# Mutating a minibinder against a DUF5329 protein

The target is a DUF5329 domain-containing protein from Pseudoalteromonas.

Target sequence: MKFYLVMFILLNATYSLKSIASTAAEIQHLLTFIEMSHCQYERNGSLHSAYDAKQHISKKYHYYQDDIESAEDFIRLTASKSSLSGKPYLIHCRNSKPTKSSEWLLLELKAFRKQKK

Starting binder sequence: SEEQKKYLNELYQYYLEASKKTKEKAGKMTPAELAKARAVVFELLQFYKENKEDPKEAESLKKAAEAIKAKLKALGLLDDDFDI

Here is the predicted structure of the unmutated complex.
């Protein structure tokens, strides 16, 4: 009986660590995707470079870290809208109409997950 | 302009007070409230710095300062009677 309880606890701990590592890998992928995009972020009516956007989003990630349990949480809390104004972040890529950062990142997350299969 | 400088000063004063209130109230906030307060204070400082370097029109800064003041009061990061 004690062996089954220890095995159950160990198995659950292993699954928790894999879930945490998977979420962290997805968030790191999204941060790299933002930085490497060569697109500009519109925040509160001003345009920012991909590097500045990645740095800004990384700072918000630090503040919201305890509230982030998934890559979707990361997108929602750090990369979708200004915490100050509530205005959506917009992405300006060459020869494209501006799109919402949330939609852009959710599409990339879906593509990343598909490649992992 | 002198009007732009007025509203930039207001933004900076709101930042200082909200930062102070966040530190004072940190132990009384839930983790989610504290995370939001810190994010809002961070973004206010960034908004101030951006407009210090390349100011928006005075009317836009006025509207932003009014909206930010109201947001900070709603979050408990400015007292209702706060005045510069």
């Amino acid at each position: 009986m004690k062996f089954y309880l220890v095995m159950f606890i160990l198995l659950n701990a292993t699954y928790s660590l894999k879930s945490i590592a998977s979420t962290a890998a997805e968030i790191q992928h999204l941060l790299t995707f933002i930085e490497m995009s060569h697109c500009q972020y519109e925040r509160n009516g001003s345009l920012h470079s991909a590097y500045d956007a990645k740095q800004h989003i990384s700072k918000k990630y630090h503040y919201y870290q305890d509230d982030i349990e998934s890559a979707e949480d990361f997108i929602r809390l750090t990369a979708s809208k200004s915490s100050l104004s509530g205005k959506p972040y917009l992405i300006h890529c060459r020869n494209s109409k501006p799109t919402k950062s949330s939609e852009w990142l959710l599409l990339e997350l879906k593509a990343f997950r598909k490649q992992k299969k | 302009s002198e009007e732009q400088k007025k509203y930039l000063n207001e933004l900076y004063q709101y930042y200082l007070e909200a930062s102070k209130k966040t530190k004072e109230k940190a132990g009384k906030m839930t983790p989610a409230e504290l995370a939001k307060a810190r994010a809002v204070v961070f973004e206010l400082l960034q908004f101030y710095k951006e407009n210090k370097e390349d100011p928006k029109e005075a009317e836009s800064l006025k509207k932003a300062a009014e909206a930010i003041k109201a947001k900070l009061k709603a979050l408990g990061l400015l007292d209702d009677d706060f005045d510069i």

All structures and binding outcomes here come from computation, and none from measurement.

1. The first mutant places asparagine at Glu10, a residue in the binder's first helix that has no steady contact with the target. Its predicted interface is about as good as that of the starting sequence, which remains the working design. Asn10 makes no steady contact either, so the charge at this position probably matters little to the target.

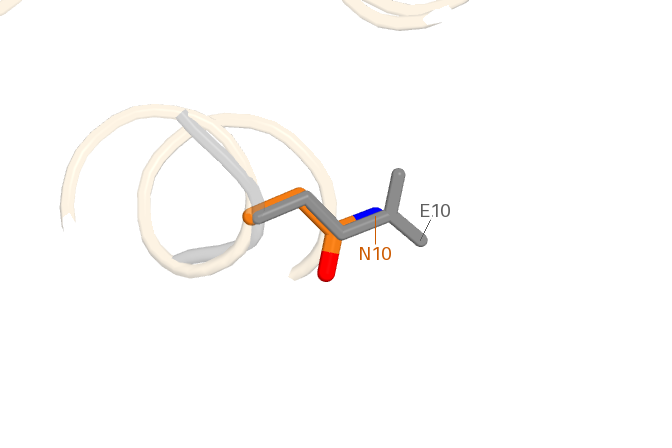
Asparagine in place of Glu10, with no target residue near enough to draw; close-ups show old side chains in gray, new ones in orange and target residues in blue. Each close-up shows one of several predicted models, with close polar atoms joined by dashes; the text goes by what most predictions agree on, which may be fewer bonds.

2. This mutant has glycine in place of Ala39 and glutamine in place of Glu43, both in the second helix. Ala39 rests against the target's Tyr64. Glu43 forms a salt bridge with target Lys60, hydrogen bonds to Ser82 and Ser83, including the latter's backbone, and packs against His56. Incorporating the pair is predicted to reduce affinity sharply, and both are discarded. The mutant cannot be placed reliably on the target. Glutamine lacks the charge for a salt bridge, while glycine removes a methyl group and tends to loosen helices, so either could be responsible.

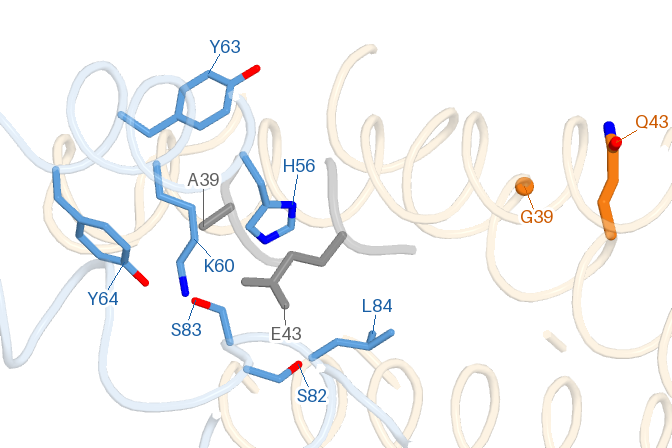
Glycine in place of Ala39 and glutamine in place of Glu43, laid onto the earlier pose near target Lys60, Tyr64, Ser82 and Ser83.

3. Next come lysine in place of Arg38, which lies against the target's Tyr63, and aspartate in place of Glu43, the partner of target Lys60, Ser82 and Ser83. Under these mutations the modelled interface becomes much weaker, and the working design stays as it is. Lys38 still packs on Tyr63 and adds a hydrogen bond to it through its backbone. Asp43 keeps the salt bridge and bonds to the backbone of Ser83 and Leu84, but no longer reaches His56 or Ser82. Despite a few gains elsewhere, binder Ala35 and Ala39 leave Tyr64, and Phe42 leaves His56. Both charges are preserved, so the shorter side chains may be shifting the helix, though their effects cannot be separated.

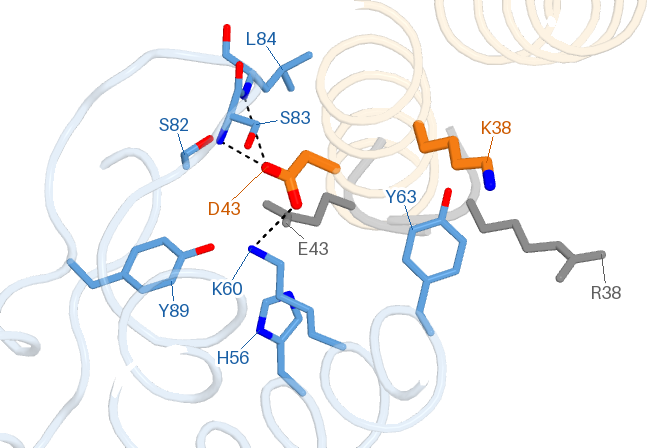
Lysine in place of Arg38 and aspartate in place of Glu43, with target Lys60, Tyr63, Ser83 and Leu84.

4. Here methionine replaces Ala35, which touches the target's Tyr64, and phenylalanine replaces Glu43 among its polar partners. If these are engineered into the binder, the target is expected to find it a far looser partner, so neither is kept. No dependable binding arrangement emerges. A phenyl ring can supply neither the charge nor the hydrogen bonds of glutamate, but the larger side chain at position 35 could also account for the loss.

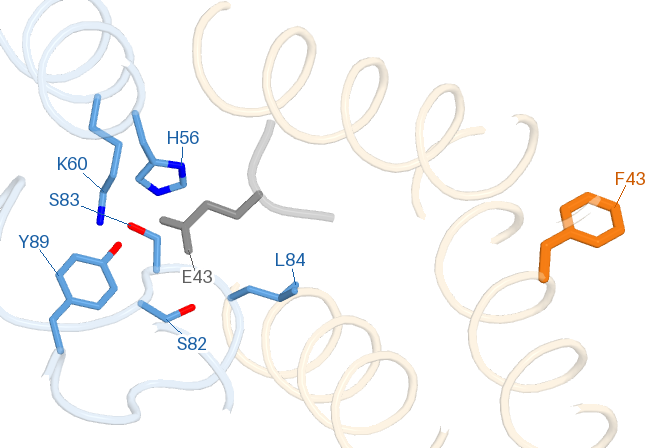
Phenylalanine in place of Glu43, laid onto the earlier pose beside target His56, Lys60, Ser82 and Ser83.

5. Leucine goes in place of Ala39, whose methyl group meets the target's Tyr64. The predicted interface is worse than that of the working design, and alanine stays. Leu39 actually touches more of the target, reaching Lys60 and Tyr63 as well as Tyr64, and binder Glu43 gains a hydrogen bond to the backbone of target Leu84. These additions do not explain the decline. One possibility is that leucine crowds a spot where the helix fits best close to the target.

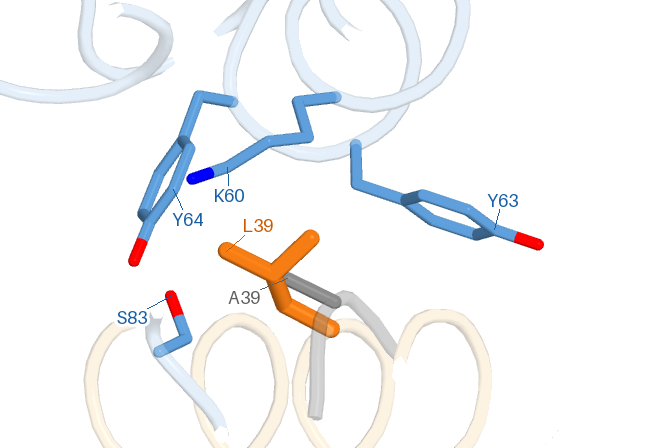
Leucine in place of Ala39, with target Lys60, Tyr63 and Tyr64.

6. This mutant carries only methionine in place of Ala35, the other alanine against the target's Tyr64. Incorporating it is predicted to cut affinity severely, and it is dropped. The binder has no trustworthy placement on the target, which suggests too little room for a long side chain here. Since methionine does this much alone, mutant 4 says little about phenylalanine at position 43.

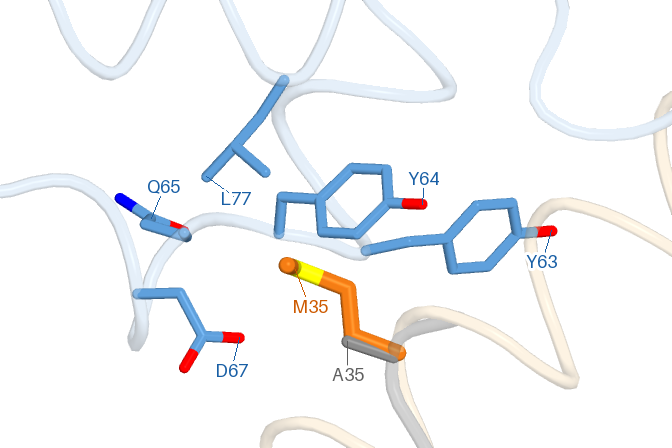
Methionine in place of Ala35, laid onto the earlier pose near target Tyr63, Tyr64 and Asp67.

7. Two mutations in the second helix put glutamine in place of Ala32 and glutamate in place of Gln46. Ala32 only grazes the target's Asp67, and Gln46 only grazes its His56. With this pair the computed interface becomes stronger, and the mutant becomes the working design. Gln32 hydrogen bonds to Asp67. Glu46 forms a salt bridge with target Arg43, and both packs against and hydrogen bonds to His56. Each new side chain plausibly suits its surroundings, an amide donating to an acid and a carboxylate facing basic groups, but neither can be credited alone.

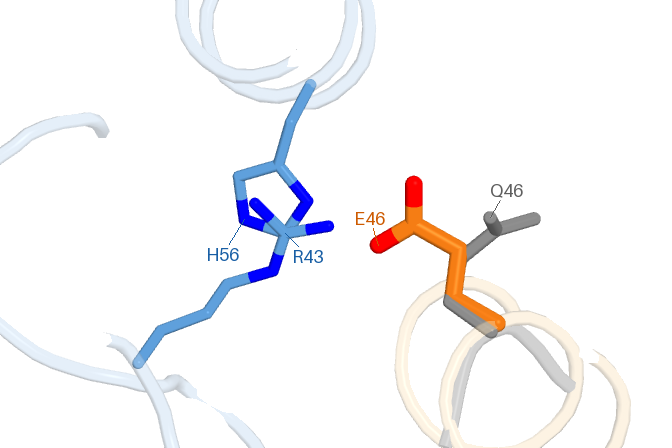
Glutamate in place of Gln46, with target Arg43 and His56.

8. Lysine takes the place of Pro31, which sits early in the second helix and brushes the target's Asp67. The target is predicted to find this mutant a tighter partner, so Lys31 joins Gln32 and Glu46 in the working design. The lysine makes only glancing contact with Asp66 and Asp67, and Gln32 loses its hydrogen bond to Asp67, so direct contacts do not account for the gain. A positive charge near two aspartates may help through longer-range attraction, and removing proline may also change how the helix begins.

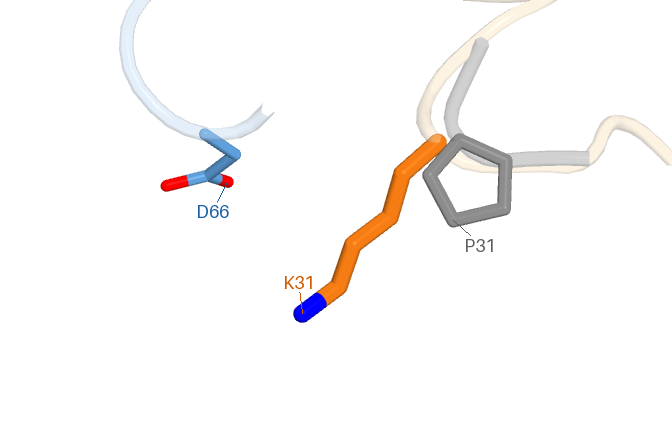
Lysine in place of Pro31, with target Asp66.

9. The next mutation is glutamate in place of Gln32, which now only skims the target's Asp67. The predicted interface is far worse than that of the working design, which keeps glutamine. Glu32 has no steady contact. Farther along the helix, Glu43 stops packing on target Lys60, and Glu46 loses its salt bridge to Arg43 and hydrogen bond to His56. Because glutamate and glutamine are nearly the same size, repulsion from the target's aspartates is the likely cause.

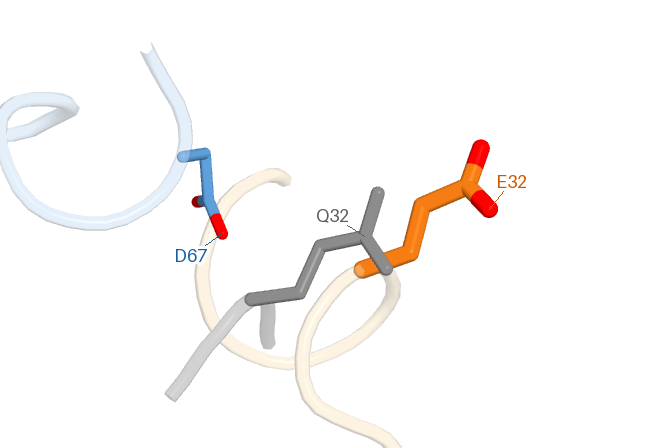
Glutamate in place of Gln32, with target Asp67.

10. This mutant combines asparagine in place of Glu10, away from the interface, with glutamate in place of Gln32, beside the target's Asp67. Incorporating both is expected to lower affinity greatly, and neither is carried forward. Asn10 remains out of contact, Glu32 just reaches Asp67, and Glu46 loses its hold on target Arg43 and His56. Mutants 1 and 9 point to Glu32 as the cause, and removing a distant negative charge does not appear to compensate.

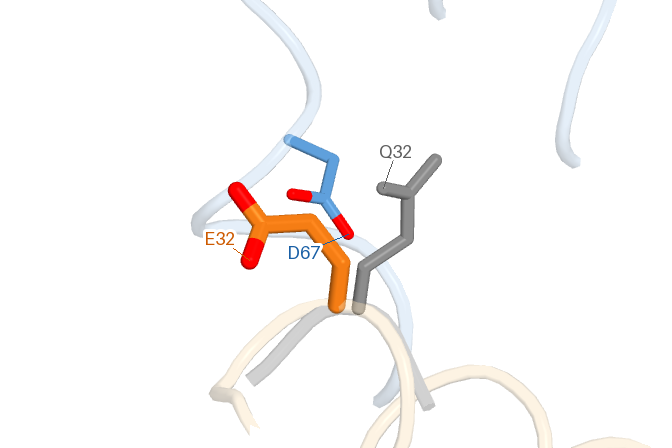
Glutamate in place of Gln32 in the mutant that also carries Asn10, with target Asp67.

11. Now glutamate in place of Gln32 is paired with alanine in place of Leu44. The old residues lightly touch the target's Asp67 and Leu84, respectively. Under these mutations the modelled interface becomes far weaker, and the working design is unchanged. Both light contacts persist, but binder Glu43 no longer packs on Lys60, nor Glu46 on His56. Glu32 alone is enough for a loss this large, so the pair reveals little about Ala44.

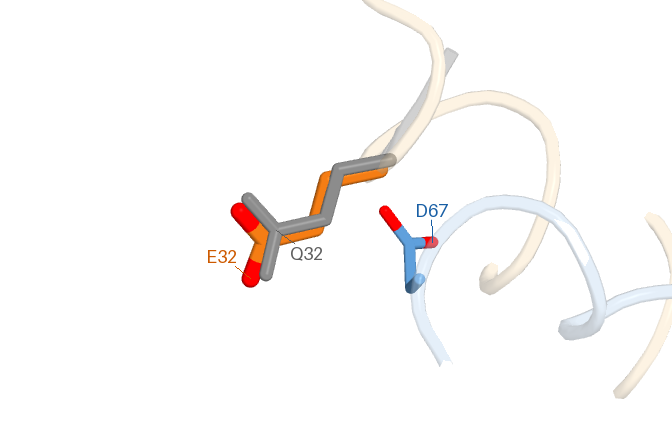
Glutamate in place of Gln32 in the mutant that also carries Ala44, with target Asp67.

12. Glycine replaces Ala26, a residue in the first helix with no steady target contact. The target is predicted to find this a much looser partner, and alanine is retained. No reliable bound arrangement is found, and there is no lost contact at position 26 to explain it. Glycine's flexibility may unsettle the first helix and, through it, the presentation of the second.

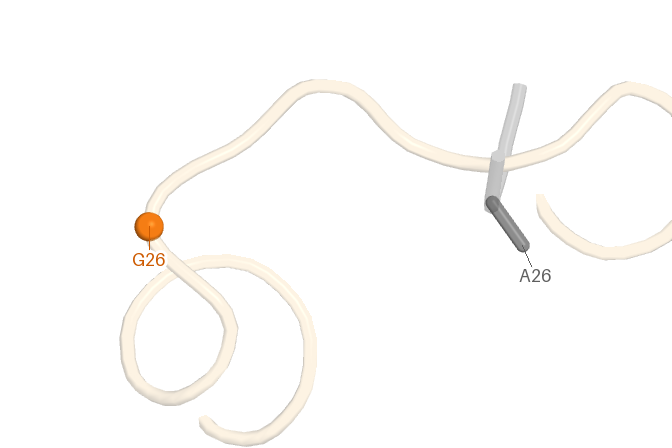
Glycine in place of Ala26, laid onto the earlier pose, with no target residue near enough to draw.

13. Alanine in place of Leu44, which has only marginal contact with the target's Leu84, is tried alone. The computed interface falls far below that of the working design, so leucine stays. Ala44 keeps the marginal contact, but binder Lys56 loses its hydrogen bonds to target Ser46 and the backbone of Asn44, and binder Lys71 loses its bond to the backbone of Ser83. Leu44 may therefore brace the binder internally, holding its loop and third helix in position.

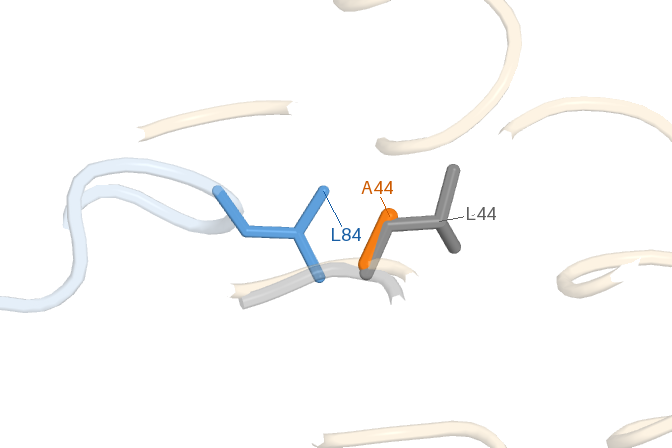
Alanine in place of Leu44, with target Leu84.

14. This mutant has glutamate in place of Lys28, a first-helix residue that does not steadily touch the target. Incorporating it is predicted to leave affinity essentially unaltered, and the working design keeps lysine. Glu28 also stays clear of the target. Compared with position 32, this suggests that the cost of a negative charge depends on exactly where it sits.

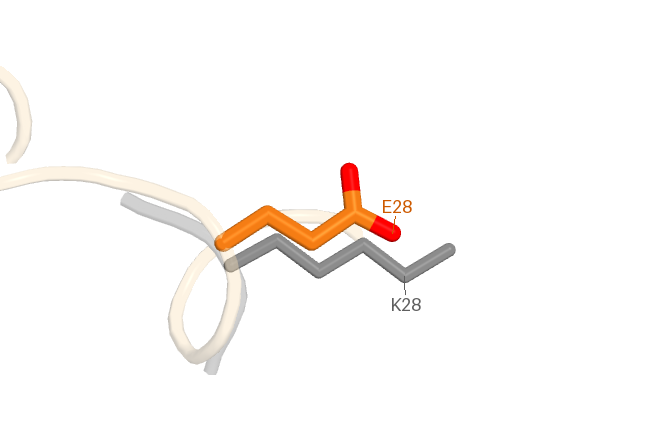
Glutamate in place of Lys28, with no target residue near enough to draw.

15. Methionine goes in place of Val40, which packs from the second helix against the target's Ser83. The interface is expected to become much weaker, and the mutation is set aside. Met40 reaches both Ser83 and Leu84, but binder Lys71 loses its hydrogen bond to the Ser83 backbone, and binder Lys56 loses its bond to Ser46. The longer side chain may wedge into this target loop and displace the polar contacts around it.

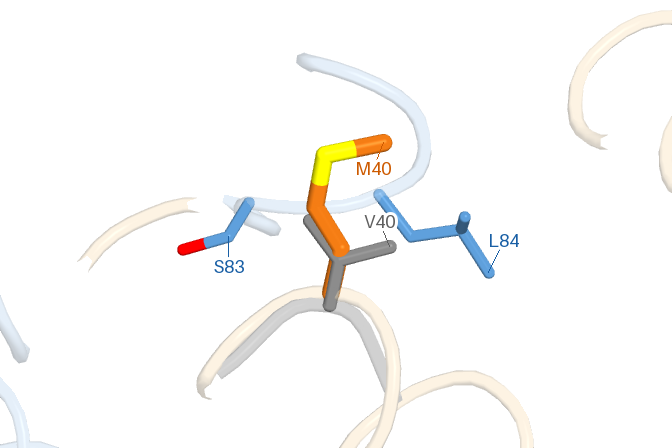
Methionine in place of Val40, with target Ser83 and Leu84.

16. Valine replaces Lys71, which reaches from the third helix to hydrogen bond with the backbone of the target's Ser83. With this mutation, the target is predicted to find the binder a far looser partner, so lysine remains. The mutant yields no credible placement. Valine's side chain is short, cannot donate a hydrogen bond and suits helices less well, and any of these could contribute.

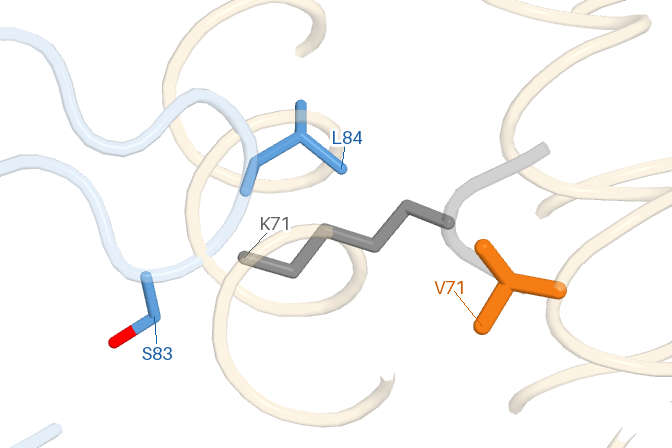
Valine in place of Lys71, laid onto the earlier pose beside target Ser83 and Leu84.

17. Glutamate goes in place of Ala35, against the target's Tyr64. The predicted interface is much worse than that of the working design, and alanine is kept. As with methionine, the binder cannot be positioned with confidence. Excess size is the simplest explanation for both results, though the nearby target Asp66 and Asp67 may also repel glutamate.

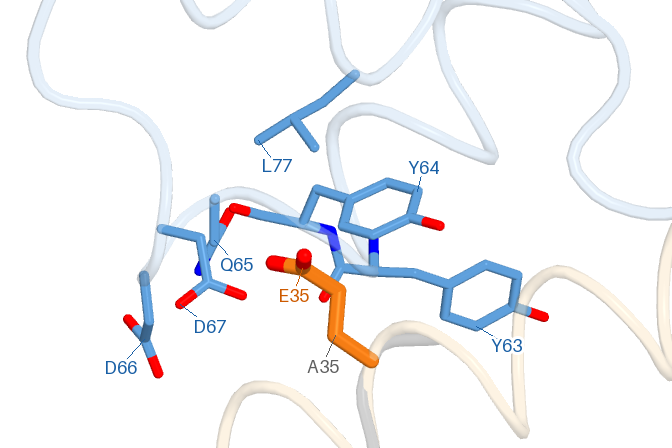
Glutamate in place of Ala35, laid onto the earlier pose near target Tyr64, Asp66 and Asp67.

The best design overall is mutant 8, which carries Lys31, Gln32 and Glu46. It is predicted to bind far better than the starting design, and its interface is modelled with confidence.

Final binder sequence: SEEQKKYLNELYQYYLEASKKTKEKAGKMTKQELAKARAVVFELLEFYKENKEDPKEAESLKKAAEAIKAKLKALGLLDDDFDI

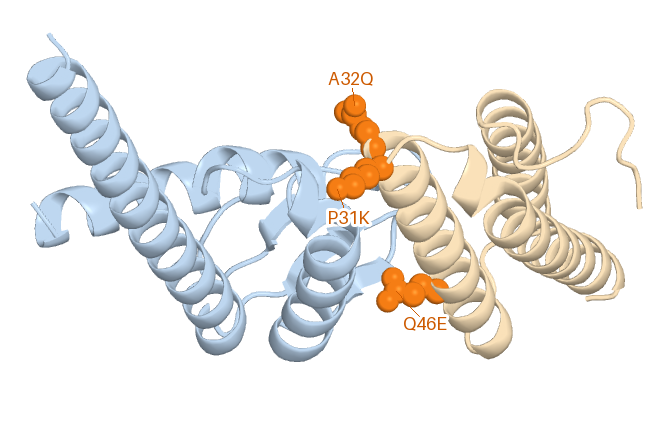
The final complex, with the target in pale blue, the binder in pale orange and the side chains that differ from the start as orange spheres.

The predictions favor a binder whose second helix carries most of the interface. Near the target's Asp66 and Asp67, they prefer lysine at position 31 and a neutral glutamine at 32. Against Tyr64 they favor small alanines at 35 and 39, and against Ser83 a compact valine at 40. Binder Arg38 covers Tyr63, Phe42 lies across His56, Lys59, Lys60 and Tyr63, and Phe47 and Ile68 pack on Leu84, although the phenylalanines and isoleucine are never varied.

The target's basic and polar groups are met by glutamates: Glu43 at Lys60, Ser82 and Ser83, Glu46 at Arg43 and His56, and Glu50 at Arg43 and His48. The case for Glu43 rests mainly on its contacts, since it is only ever changed alongside another residue. Binder Lys56 and Lys71 add hydrogen bonds from the loop and third helix, while Ala26 and Leu44 appear to support the fold. Positions 10 and 28 tolerate the changes tried. The predictions argue against negative charge at 32, larger side chains at 35, 39 and 40, valine at 71, and trimming the supporting residues at 26 and 44.